The target was an anti-sigma factor antagonist from the Terrabacteria group.

Target sequence: MQFESKEIGEDLIEVSLTGRLDIQGAAEIDMPFTSVAATKRAGVLVDMSGVDFIASIGIRTLLSAAKALAGRGGKMVLHKPTDLVRSVLVTSGIDNMVPIIDDREAAVAALADSMS

Starting antibody Fv, with heavy (HC) and light (LC) chains each numbered sequentially: VH: DVQLQESGPSLVKPSQTLSLTCSVTGDSRTSEYWSWIRKFPGNRLEYMGFVANSGYTYYNPSLKSRISITRDTSKNQYYLDLNSVTTEDTATYYCANIDFDYWGQGTLVTVSA VL: DIVLTQSPATLSVTPGNSVSLSCRASQSESALYHWYQQKSHESPRLLIKYDFILHSGIPSRFSGSGSGTDFTLSINSVETEDFGMYFCQQTHGYSLTFGGGTKLEIK

This is the structural model for those sequences.
């Protein structure tokens, strides 16, 4: 599991995930996500287009990070999950806690709006 | 849907090993982790641990010296071994997936001399 | 170690009335909370997952709410089939902790 982050605007961070969000993948991204969530109030765009599998442990990791961001006044948006991963997220009801937005401009706008 | 069923002895003597089997049937393609939970007399629930289909395990630290959870994915069977039992291990034992949206019916195991 | 305290231990209610069941955690750690119902001689049944998401097939009279260390399961207009034990559960990483339960019984 690869984790990359970059600033894409004032208080806006893009996180790119590549690989499997299983036990090992969740463990590998836990500390990097905490570091991103702990720096300041931020909007976080999570690019999931490189994620080809997600297990329940991976879902818990995403939700814990989203909850930490929300506690600091920030927000998380999931961007472009594959059809398989999207089905798991939607069936599990995760879209009720963290928006899934495929259009990048719409996703960035949603994060920017929540930060004002 | 996924169905889980526990099987094994209902009576175990102190100092022996409690051994249970969880049999999983139905469409389990999205489930990778299988848990054991027990309910004591007085309605207290305790999470015991899980095994992944890969063989990776997690055990509750309170049980770590006595517990082993293993699997045979070709049979869709998952096994609990709890060593050196005492009467305090008397409980109803359940298997479940890691999200706990599928549970077995539970099996009562009594530890008695 | 995380301790989950559920209150009250027993709650008596007349069918048709609404109730709230409390779950308080000893520490706040960005954990996720879940609620289960268990009737006599049955397996636990997942009601609410990830703090407030209603599990598939659960009636909408059930809802979860809360933040920090204080979480609540609400049952709007209790029905006779709702009587039984209710457990909250916290997950944080691989660690899972159950509360001691609240018994919901007919008044």
């Amino acid at each position: 599991m690869q984790f990359e982050s970059k600033e894409i605007g004032e208080d806006l961070i893009e996180v790119s995930l590549t690989g499997r969000l299983d036990i090992q993948g969740a463990a590998e991204i836990d500390m990097p996500f905490t570091s991103v969530a702990a720096t300041k109030r931020a909007g976080v765009l999570v690019d999931m287009s490189g994620v080809d599998f997600i297990a329940s442990i991976g879902i818990r990791t995403l939700l814990s990070a989203a909850k930490a961001l929300a506690g600091r006044g920030g927000k998380m948006v999931l961007h472009k999950p594959t059809d398989l991963v999207r089905s798991v997220l939607v069936t599990s009801g995760i879209d009720n806690m963290v928006p899934i937005i495929d259009d990048r401009e719409a996703a960035v706008a949603a994060l920017a709006d929540s930060m004002s | 849907d996924v169905q889980l069923q526990e099987s094994g002895p209902s009576l175990v003597k102190p100092s022996q090993t409690l051994s249970l089997t969880c049999s999983v049937t139905g469409d389990s393609r999205t489930s990778e982790y299988w848990s054991w939970i027990r309910k004591f007399p007085g309605n207290r629930l305790e999470y015991m641990g899980f095994v992944a289909n890969s063989g990776y395990t997690y055990y509750n630290p309170s049980l770590k010296s006595r517990i082993s959870i293993t699997r045979d994915t070709s049979k869709n069977q998952y096994y609990l071994d709890l060593n050196s039992v005492t009467t305090e291990d008397t409980a109803t034992y359940y298997c479940a997936n890691i999200d706990f949206d599928y549970w077995g019916q539970g099996t009562l195991v009594t530890v008695s001399a | 170690d995380i301790v989950l305290t559920q209150s009250p231990a027993t709650l008596s209610v007349t069918p048709g009335n609404s109730v709230s069941l409390s779950c308080r955690a000893s520490q706040s750690e960005s954990a996720l909370y879940h609620w289960y119902q268990q009737k006599s001689h049955e397996s636990p049944r997942l009601l609410i997952k990830y703090d407030f998401i209603l599990h598939s097939g659960i009636p909408s009279r059930f809802s979860g709410s809360g933040s920090g260390t204080d979480f609540t399961l609400s049952i709007n207009s209790v029905e006779t089939e709702d009587f039984g034990m209710y457990f909250c559960q916290q997950t944080h990483g691989y660690s899972l902790t159950f509360g001691g339960g609240t018994k919901l019984e007919i008044k």

All structures and effects on binding here are a prediction model's presumably reasonable guesses, and none was measured.

Trial 1 changed LC Asp51 to Glu, in CDR-L2, which probably left the binder holding the target less tightly in the model. Both acids formed a salt bridge with target Lys67, and LC Tyr50 gained contact with target Met97. Since the charge was the same, the longer side chain may have fitted less comfortably. The starting design remained the incumbent.

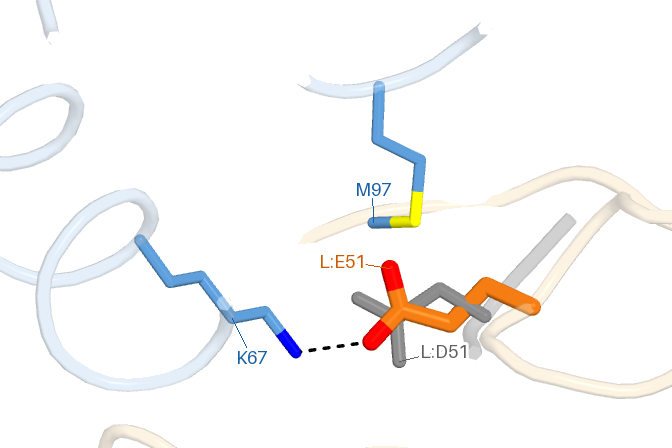
LC Asp51 to Glu beside target Lys67 and Met97, with the old side chain gray, the new one orange and target residues blue. The close-ups each come from a single predicted structure, whose polar contacts are dashed; the text follows the consensus of the predictions, so the two can differ.

In trial 2, the binder with LC Ile53 to Ser, in CDR-L2, was expected to bind less avidly than the incumbent. Isoleucine had rested against target Gly93 and Met97, whereas serine only grazed Gly93 and Asn96. LC Phe52 also lost target Met97, and LC Tyr50 traded target Ile94 for Ser92. A small polar residue apparently loosened this hydrophobic patch, so Ile53 stayed.

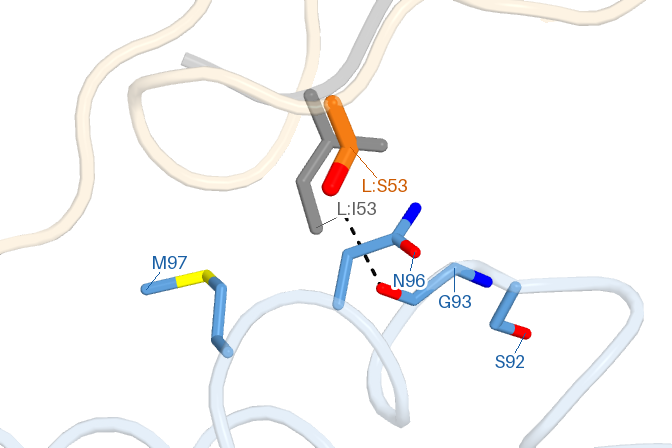
LC Ile53 to Ser, with target Ser92, Gly93, Asn96 and Met97.

Introduced into the incumbent in trial 3, LC Leu96 to Thr produced a predicted gain in binding. This CDR-L3 leucine had only brushed target Arg60, and threonine made no lasting target contact. However, the LC Gly93 backbone gained a hydrogen bond to Arg60 and LC Leu32 reached target Lys67, while LC Lys49 lost its packing against target Ser92. The smaller residue may have helped indirectly, by letting its neighbours settle. Thr96 was carried forward.

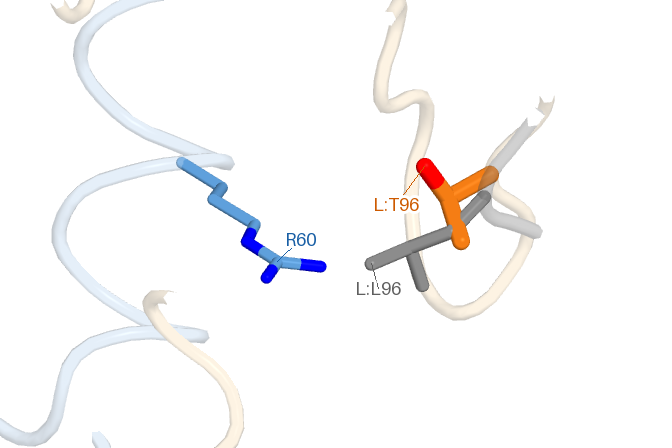
LC Leu96 to Thr, with target Arg60.

Once LC Asp51 to Glu was placed in the new incumbent in trial 4, computed affinity was lower. As before, the salt bridge to target Lys67 persisted and LC Tyr50 picked up target Met97. The same result in two backgrounds strengthened the inference that side-chain length mattered here, and Asp51 was retained.

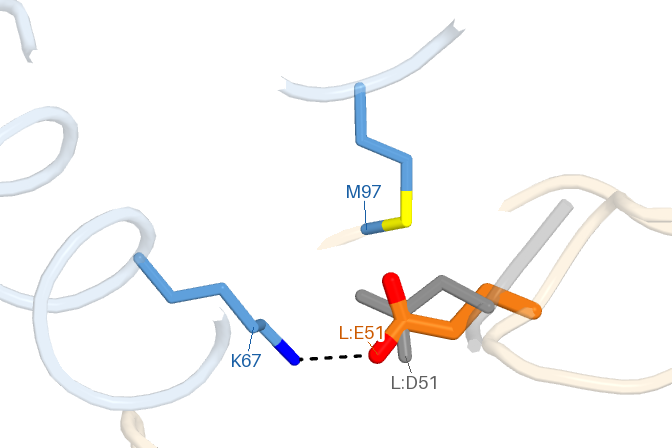
LC Asp51 to Glu, with target Lys67 and Met97.

Trial 5 paired LC Ser30 to Ile, in CDR-L1, with LC Thr91 to Tyr, in CDR-L3, and probably weakened modelled binding. Ile30 lay against target Ala68 but gave up serine's packing and backbone hydrogen bond with target Ser64. Tyr91 kept contact with target Arg60 and added a hydrogen bond to it, while LC Gly93 lost its own and LC Leu32 left target Lys67. Neither larger residue could be blamed alone, and both were dropped.

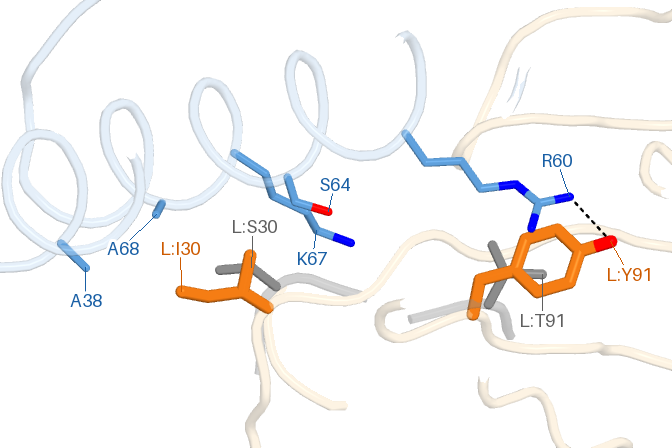
LC Ser30 to Ile and LC Thr91 to Tyr, with target Arg60, Ser64, Lys67 and Ala68.

The binder with LC Asp51 to Ser, in trial 6, was expected to bind far less avidly than the incumbent. The model could no longer place it on the target with confidence, so there were no new contacts to interpret. Serine lacks the charge that had paired with target Lys67, which suggested that the salt bridge was an anchor. The incumbent stood.

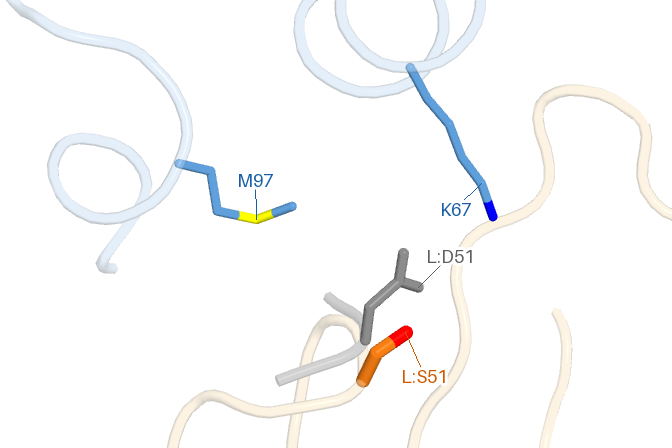
LC Asp51 to Ser, with target Lys67 and Met97.

Introduced together in trial 7, LC Ser30 to Gly and LC Asp51 to Asn produced a large predicted loss in binding. The original residues had engaged target Ser64 and Lys67, respectively, but the variant had no reliable bound arrangement. Asparagine is close to aspartate in shape but neutral, so lost charge was a plausible cause, although this trial could not exclude an effect of the flexible glycine. Neither was kept.

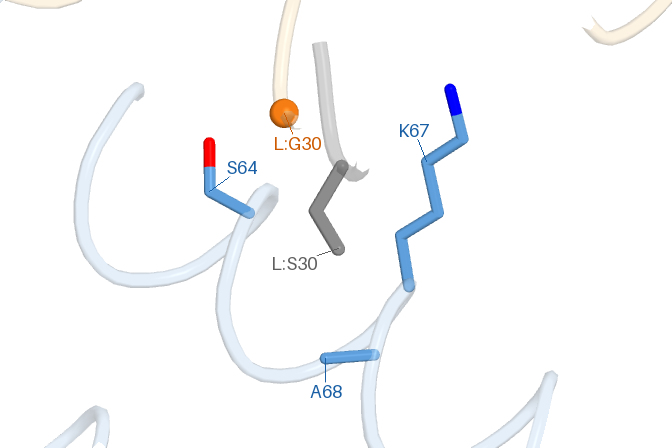
LC Ser30 to Gly, with target Ser64, Lys67 and Ala68.

With LC Tyr33 to Phe in the sequence in trial 8, predicted affinity was essentially unchanged. Either ring at this CDR-L1 position made only glancing contact with target Lys67, although neighbouring LC Leu32 lost its packing against that lysine. The hydroxyl seemed to contribute little, and the incumbent kept Tyr33.

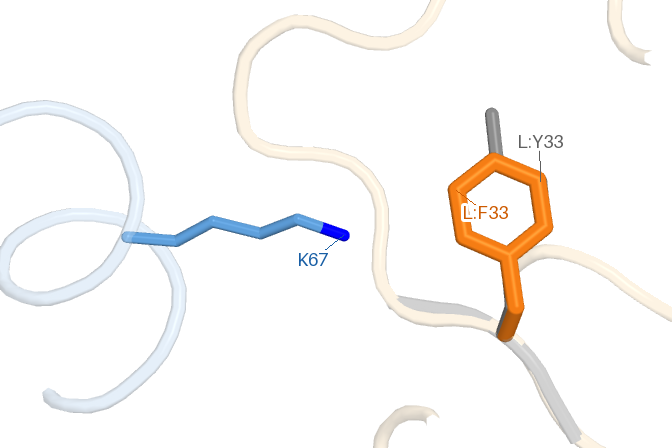
LC Tyr33 to Phe, with target Lys67.

Trial 9 combined LC Asp51 to Glu with LC Phe52 to Tyr, which probably left the modelled complex less tightly bound. Glu51 maintained the bridge to target Lys67, and Tyr52 stayed against target Met97 while adding a hydrogen bond to the backbone of target Asn96. LC Leu32 lost contact with Lys67. Any benefit from the new bond apparently failed to offset the glutamate, and the pair was discarded.

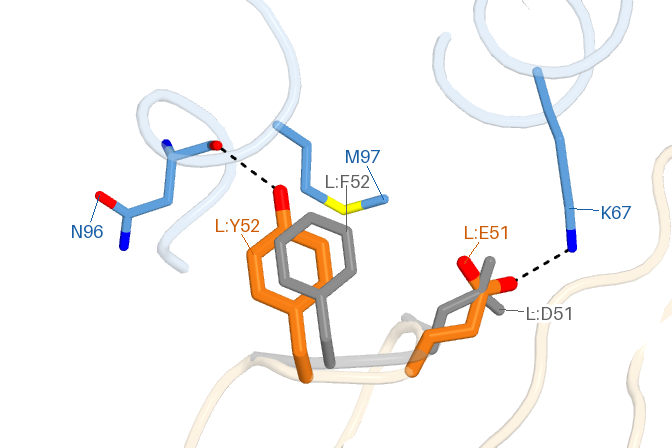
LC Asp51 to Glu and LC Phe52 to Tyr, with target Lys67, Asn96 and Met97.

In trial 10, the binder with LC Lys49 to Glu and LC Tyr50 to Phe was expected to bind less avidly than the incumbent. The framework lysine had donated a hydrogen bond to the backbone of target Ser92, which a glutamate side chain cannot do, and Glu49 found no stable partner. Phe50, in CDR-L2, still met target Ile59, Leu63 and Ile94, and added Met97. LC Leu32 lost target Lys67, and LC Gly93 its bond to target Arg60. The mutations' effects could not be separated here, and neither was adopted.

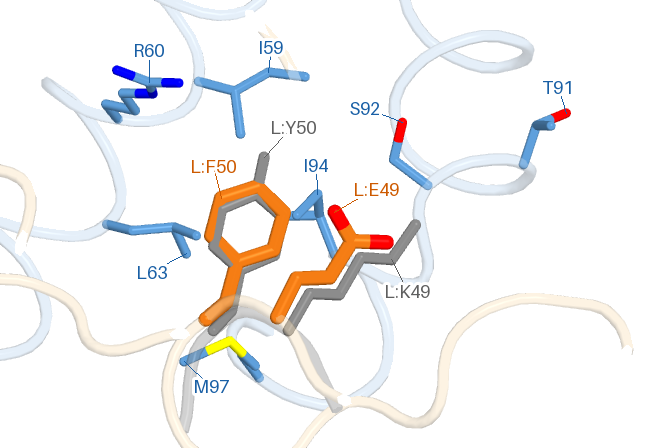
LC Lys49 to Glu and LC Tyr50 to Phe, with target Ile59, Leu63, Ser92, Ile94 and Met97.

Brought into the incumbent in trial 11, HC Tyr56 to Leu and LC Leu32 to Phe produced a large loss in computed binding. Tyr56, in CDR-H2, had covered target Ile23, while Leu32, in CDR-L1, had nestled among target Arg60, Leu63 and Lys67. No trustworthy complex emerged for the variant. Losing one ring, crowding in another, or both could have been responsible, and the incumbent was retained.

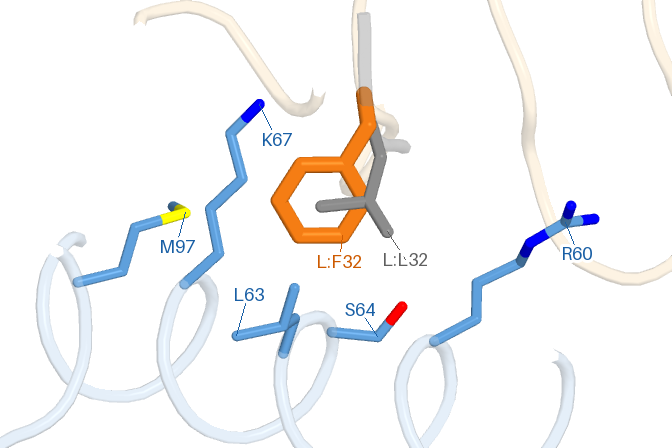
LC Leu32 to Phe, with target Arg60, Leu63, Ser64, Lys67 and Met97.

Once LC Tyr94 to Phe was in place in trial 12, modelled affinity was about the same. The CDR-L3 ring kept its contact with target Ile57 and also reached target Ile23. These nonpolar partners seemed to suit either aromatic residue, and Tyr94 remained.

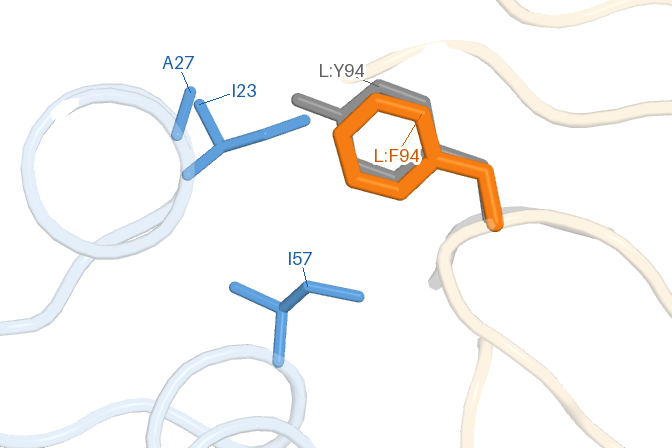
LC Tyr94 to Phe, with target Ile23, Ala27 and Ile57.

Trial 13 changed HC Ile98 to Asp, in CDR-H3, and probably tightened binding in the model. The residue kept its backbone hydrogen bond to target Arg60, but its packing moved from target Ile57 to Ser56. HC Glu32 gained a hydrogen bond to the backbone of target Ile23, while coming against the similarly charged target Asp22. Contacts were lost between HC Tyr33 and target Ala55, LC Leu32 and target Lys67, and LC Gly93 and Arg60. An acid may have suited the polar surroundings of Ser56 and Arg60, though no salt bridge appeared there. Asp98 joined the incumbent.

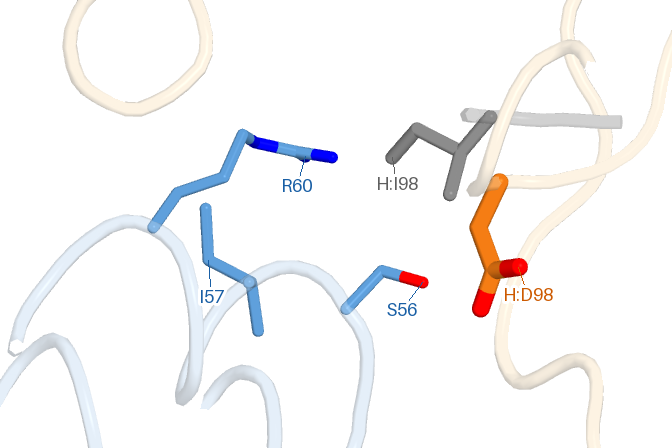
HC Ile98 to Asp, with target Ser56, Ile57 and Arg60.

The binder with LC Ser30 to Gly and LC Tyr33 to Phe, in trial 14, was expected to bind about as avidly as the incumbent. Glycine preserved the backbone hydrogen bond to target Ser64, and Phe33 still skimmed target Lys67. LC Glu29 gained a salt bridge to target Arg72, and LC Tyr94 a hydrogen bond to the target Ile23 backbone, without evident benefit. The pair was not kept, but the tolerance of glycine pointed to Asn51 as the likelier problem in trial 7.

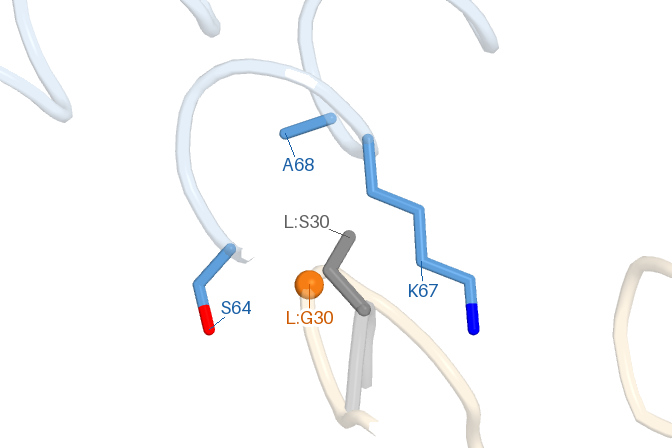
LC Ser30 to Gly, with target Ser64, Lys67 and Ala68.

Introduced into the incumbent in trial 15, HC Asp99 to Gly and LC Tyr50 to Phe produced a predicted gain in binding. Gly99, in CDR-H3, gave up a hydrogen bond to target Ser56 and only lightly touched Ser56 and Arg60. Phe50 held target Ile59, Leu63 and Ile94, but both it and LC Ile53 lost target Met97. LC Lys49 regained its bond to the target Ser92 backbone. These contacts did not readily explain the gain; glycine may have relaxed the loop or eased repulsion beside HC Asp98. Both mutations were carried forward.

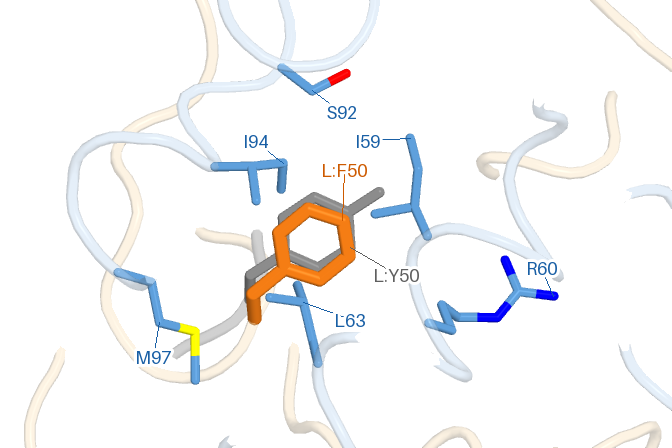
LC Tyr50 to Phe, with target Ile59, Leu63, Ser92, Ile94 and Met97.

Once LC Leu32 to Tyr was in the sequence in trial 16, predicted affinity was far lower. Leucine had fitted against target Arg60 and Leu63. Tyrosine left Arg60, contacted target Leu63, Lys67 and Met97, and hydrogen bonded to the Leu63 backbone. LC Phe50 also gained Arg60, and LC Ile53 regained Met97. Despite these additions, the ring may have been too bulky for the site, a reading consistent with phenylalanine in trial 11. Leu32 stayed.

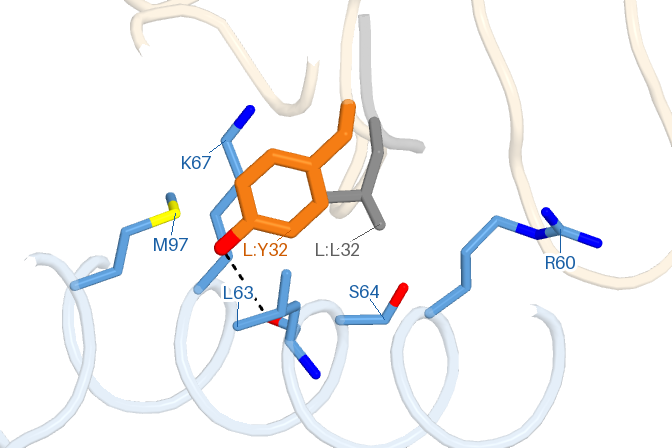
LC Leu32 to Tyr, with target Arg60, Leu63, Ser64, Lys67 and Met97.

Trial 17 changed HC Phe50 to Tyr, in CDR-H2, which probably loosened the binder's modelled hold. Both rings touched target Ile23, but the surrounding contacts shifted. HC Tyr56 lost its packing there and HC Glu32 its hydrogen bond, while HC Ala52 gained contact and LC Tyr94 bonded to the backbones of target Ile23 and Ala27. The hydroxyl may have disturbed a better arrangement around this hydrophobic residue, and the mutation was dropped.

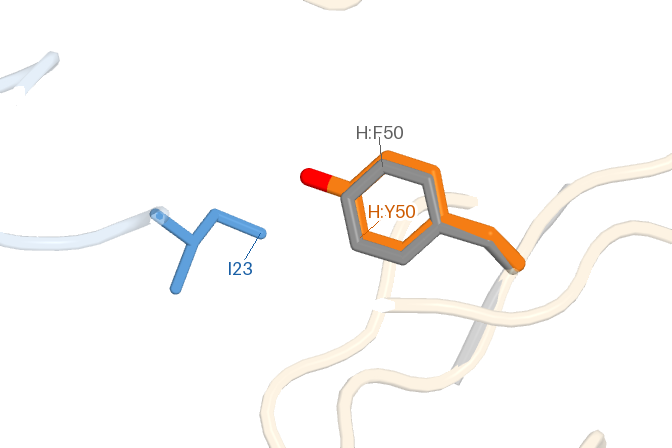
HC Phe50 to Tyr, with target Ile23.

In trial 18, the binder with LC Phe50 to Tyr was expected to bind about as avidly as the incumbent. The restored tyrosine kept target Ile59, Leu63 and Ile94 and added Arg60. Because this reversal undid half of trial 15 with little effect, HC Asp99 to Gly was the likely source of that gain. LC Phe50 was retained.

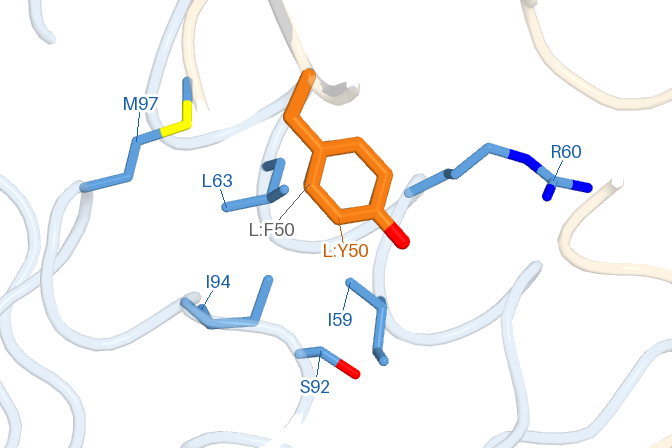
LC Phe50 to Tyr, with target Ile59, Arg60, Leu63 and Ile94.

The best design was the incumbent from trial 15, carrying HC Ile98 to Asp, HC Asp99 to Gly, LC Tyr50 to Phe and LC Leu96 to Thr. It was predicted to bind far better than the start, with a confidently modelled interface.

Final sequence: VH: DVQLQESGPSLVKPSQTLSLTCSVTGDSRTSEYWSWIRKFPGNRLEYMGFVANSGYTYYNPSLKSRISITRDTSKNQYYLDLNSVTTEDTATYYCANDGFDYWGQGTLVTVSA VL: DIVLTQSPATLSVTPGNSVSLSCRASQSESALYHWYQQKSHESPRLLIKFDFILHSGIPSRFSGSGSGTDFTLSINSVETEDFGMYFCQQTHGYSTTFGGGTKLEIK

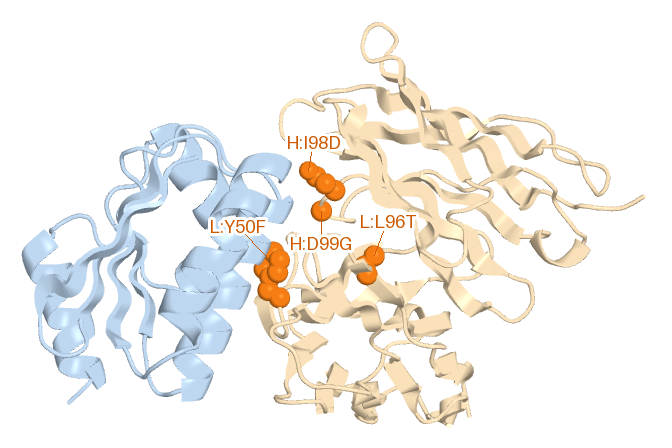
The whole final complex, with the target pale blue, the binder pale orange and side chains that differ from the start as orange spheres.

Overall, the predictions favored a short acid at LC 51, facing target Lys67, and a leucine at LC 32, against target Arg60 and Leu63. They also favored hydrophobic cover for two patches. LC Phe50, Phe52 and Ile53 lay over the region around target Leu63, Ile94 and Met97, while HC Tyr33, Phe50 and Tyr56 gathered with LC Tyr94 around target Ile23. Either phenylalanine or tyrosine served at LC 33, 50 and 94. The predicted gains came from compact residues near target Ser56 and Arg60: aspartate at HC 98, threonine at LC 96 and, most likely, glycine at HC 99.

The predictions disfavored lengthening or neutralizing LC Asp51, placing an aromatic ring at LC 32, shrinking LC Ile53 to serine and adding a hydroxyl to HC Phe50. With less certainty, they supported keeping LC Lys49 as a hydrogen bond donor to target Ser92. Suitable size and charge appeared to matter more to this target than extra hydrogen bonds.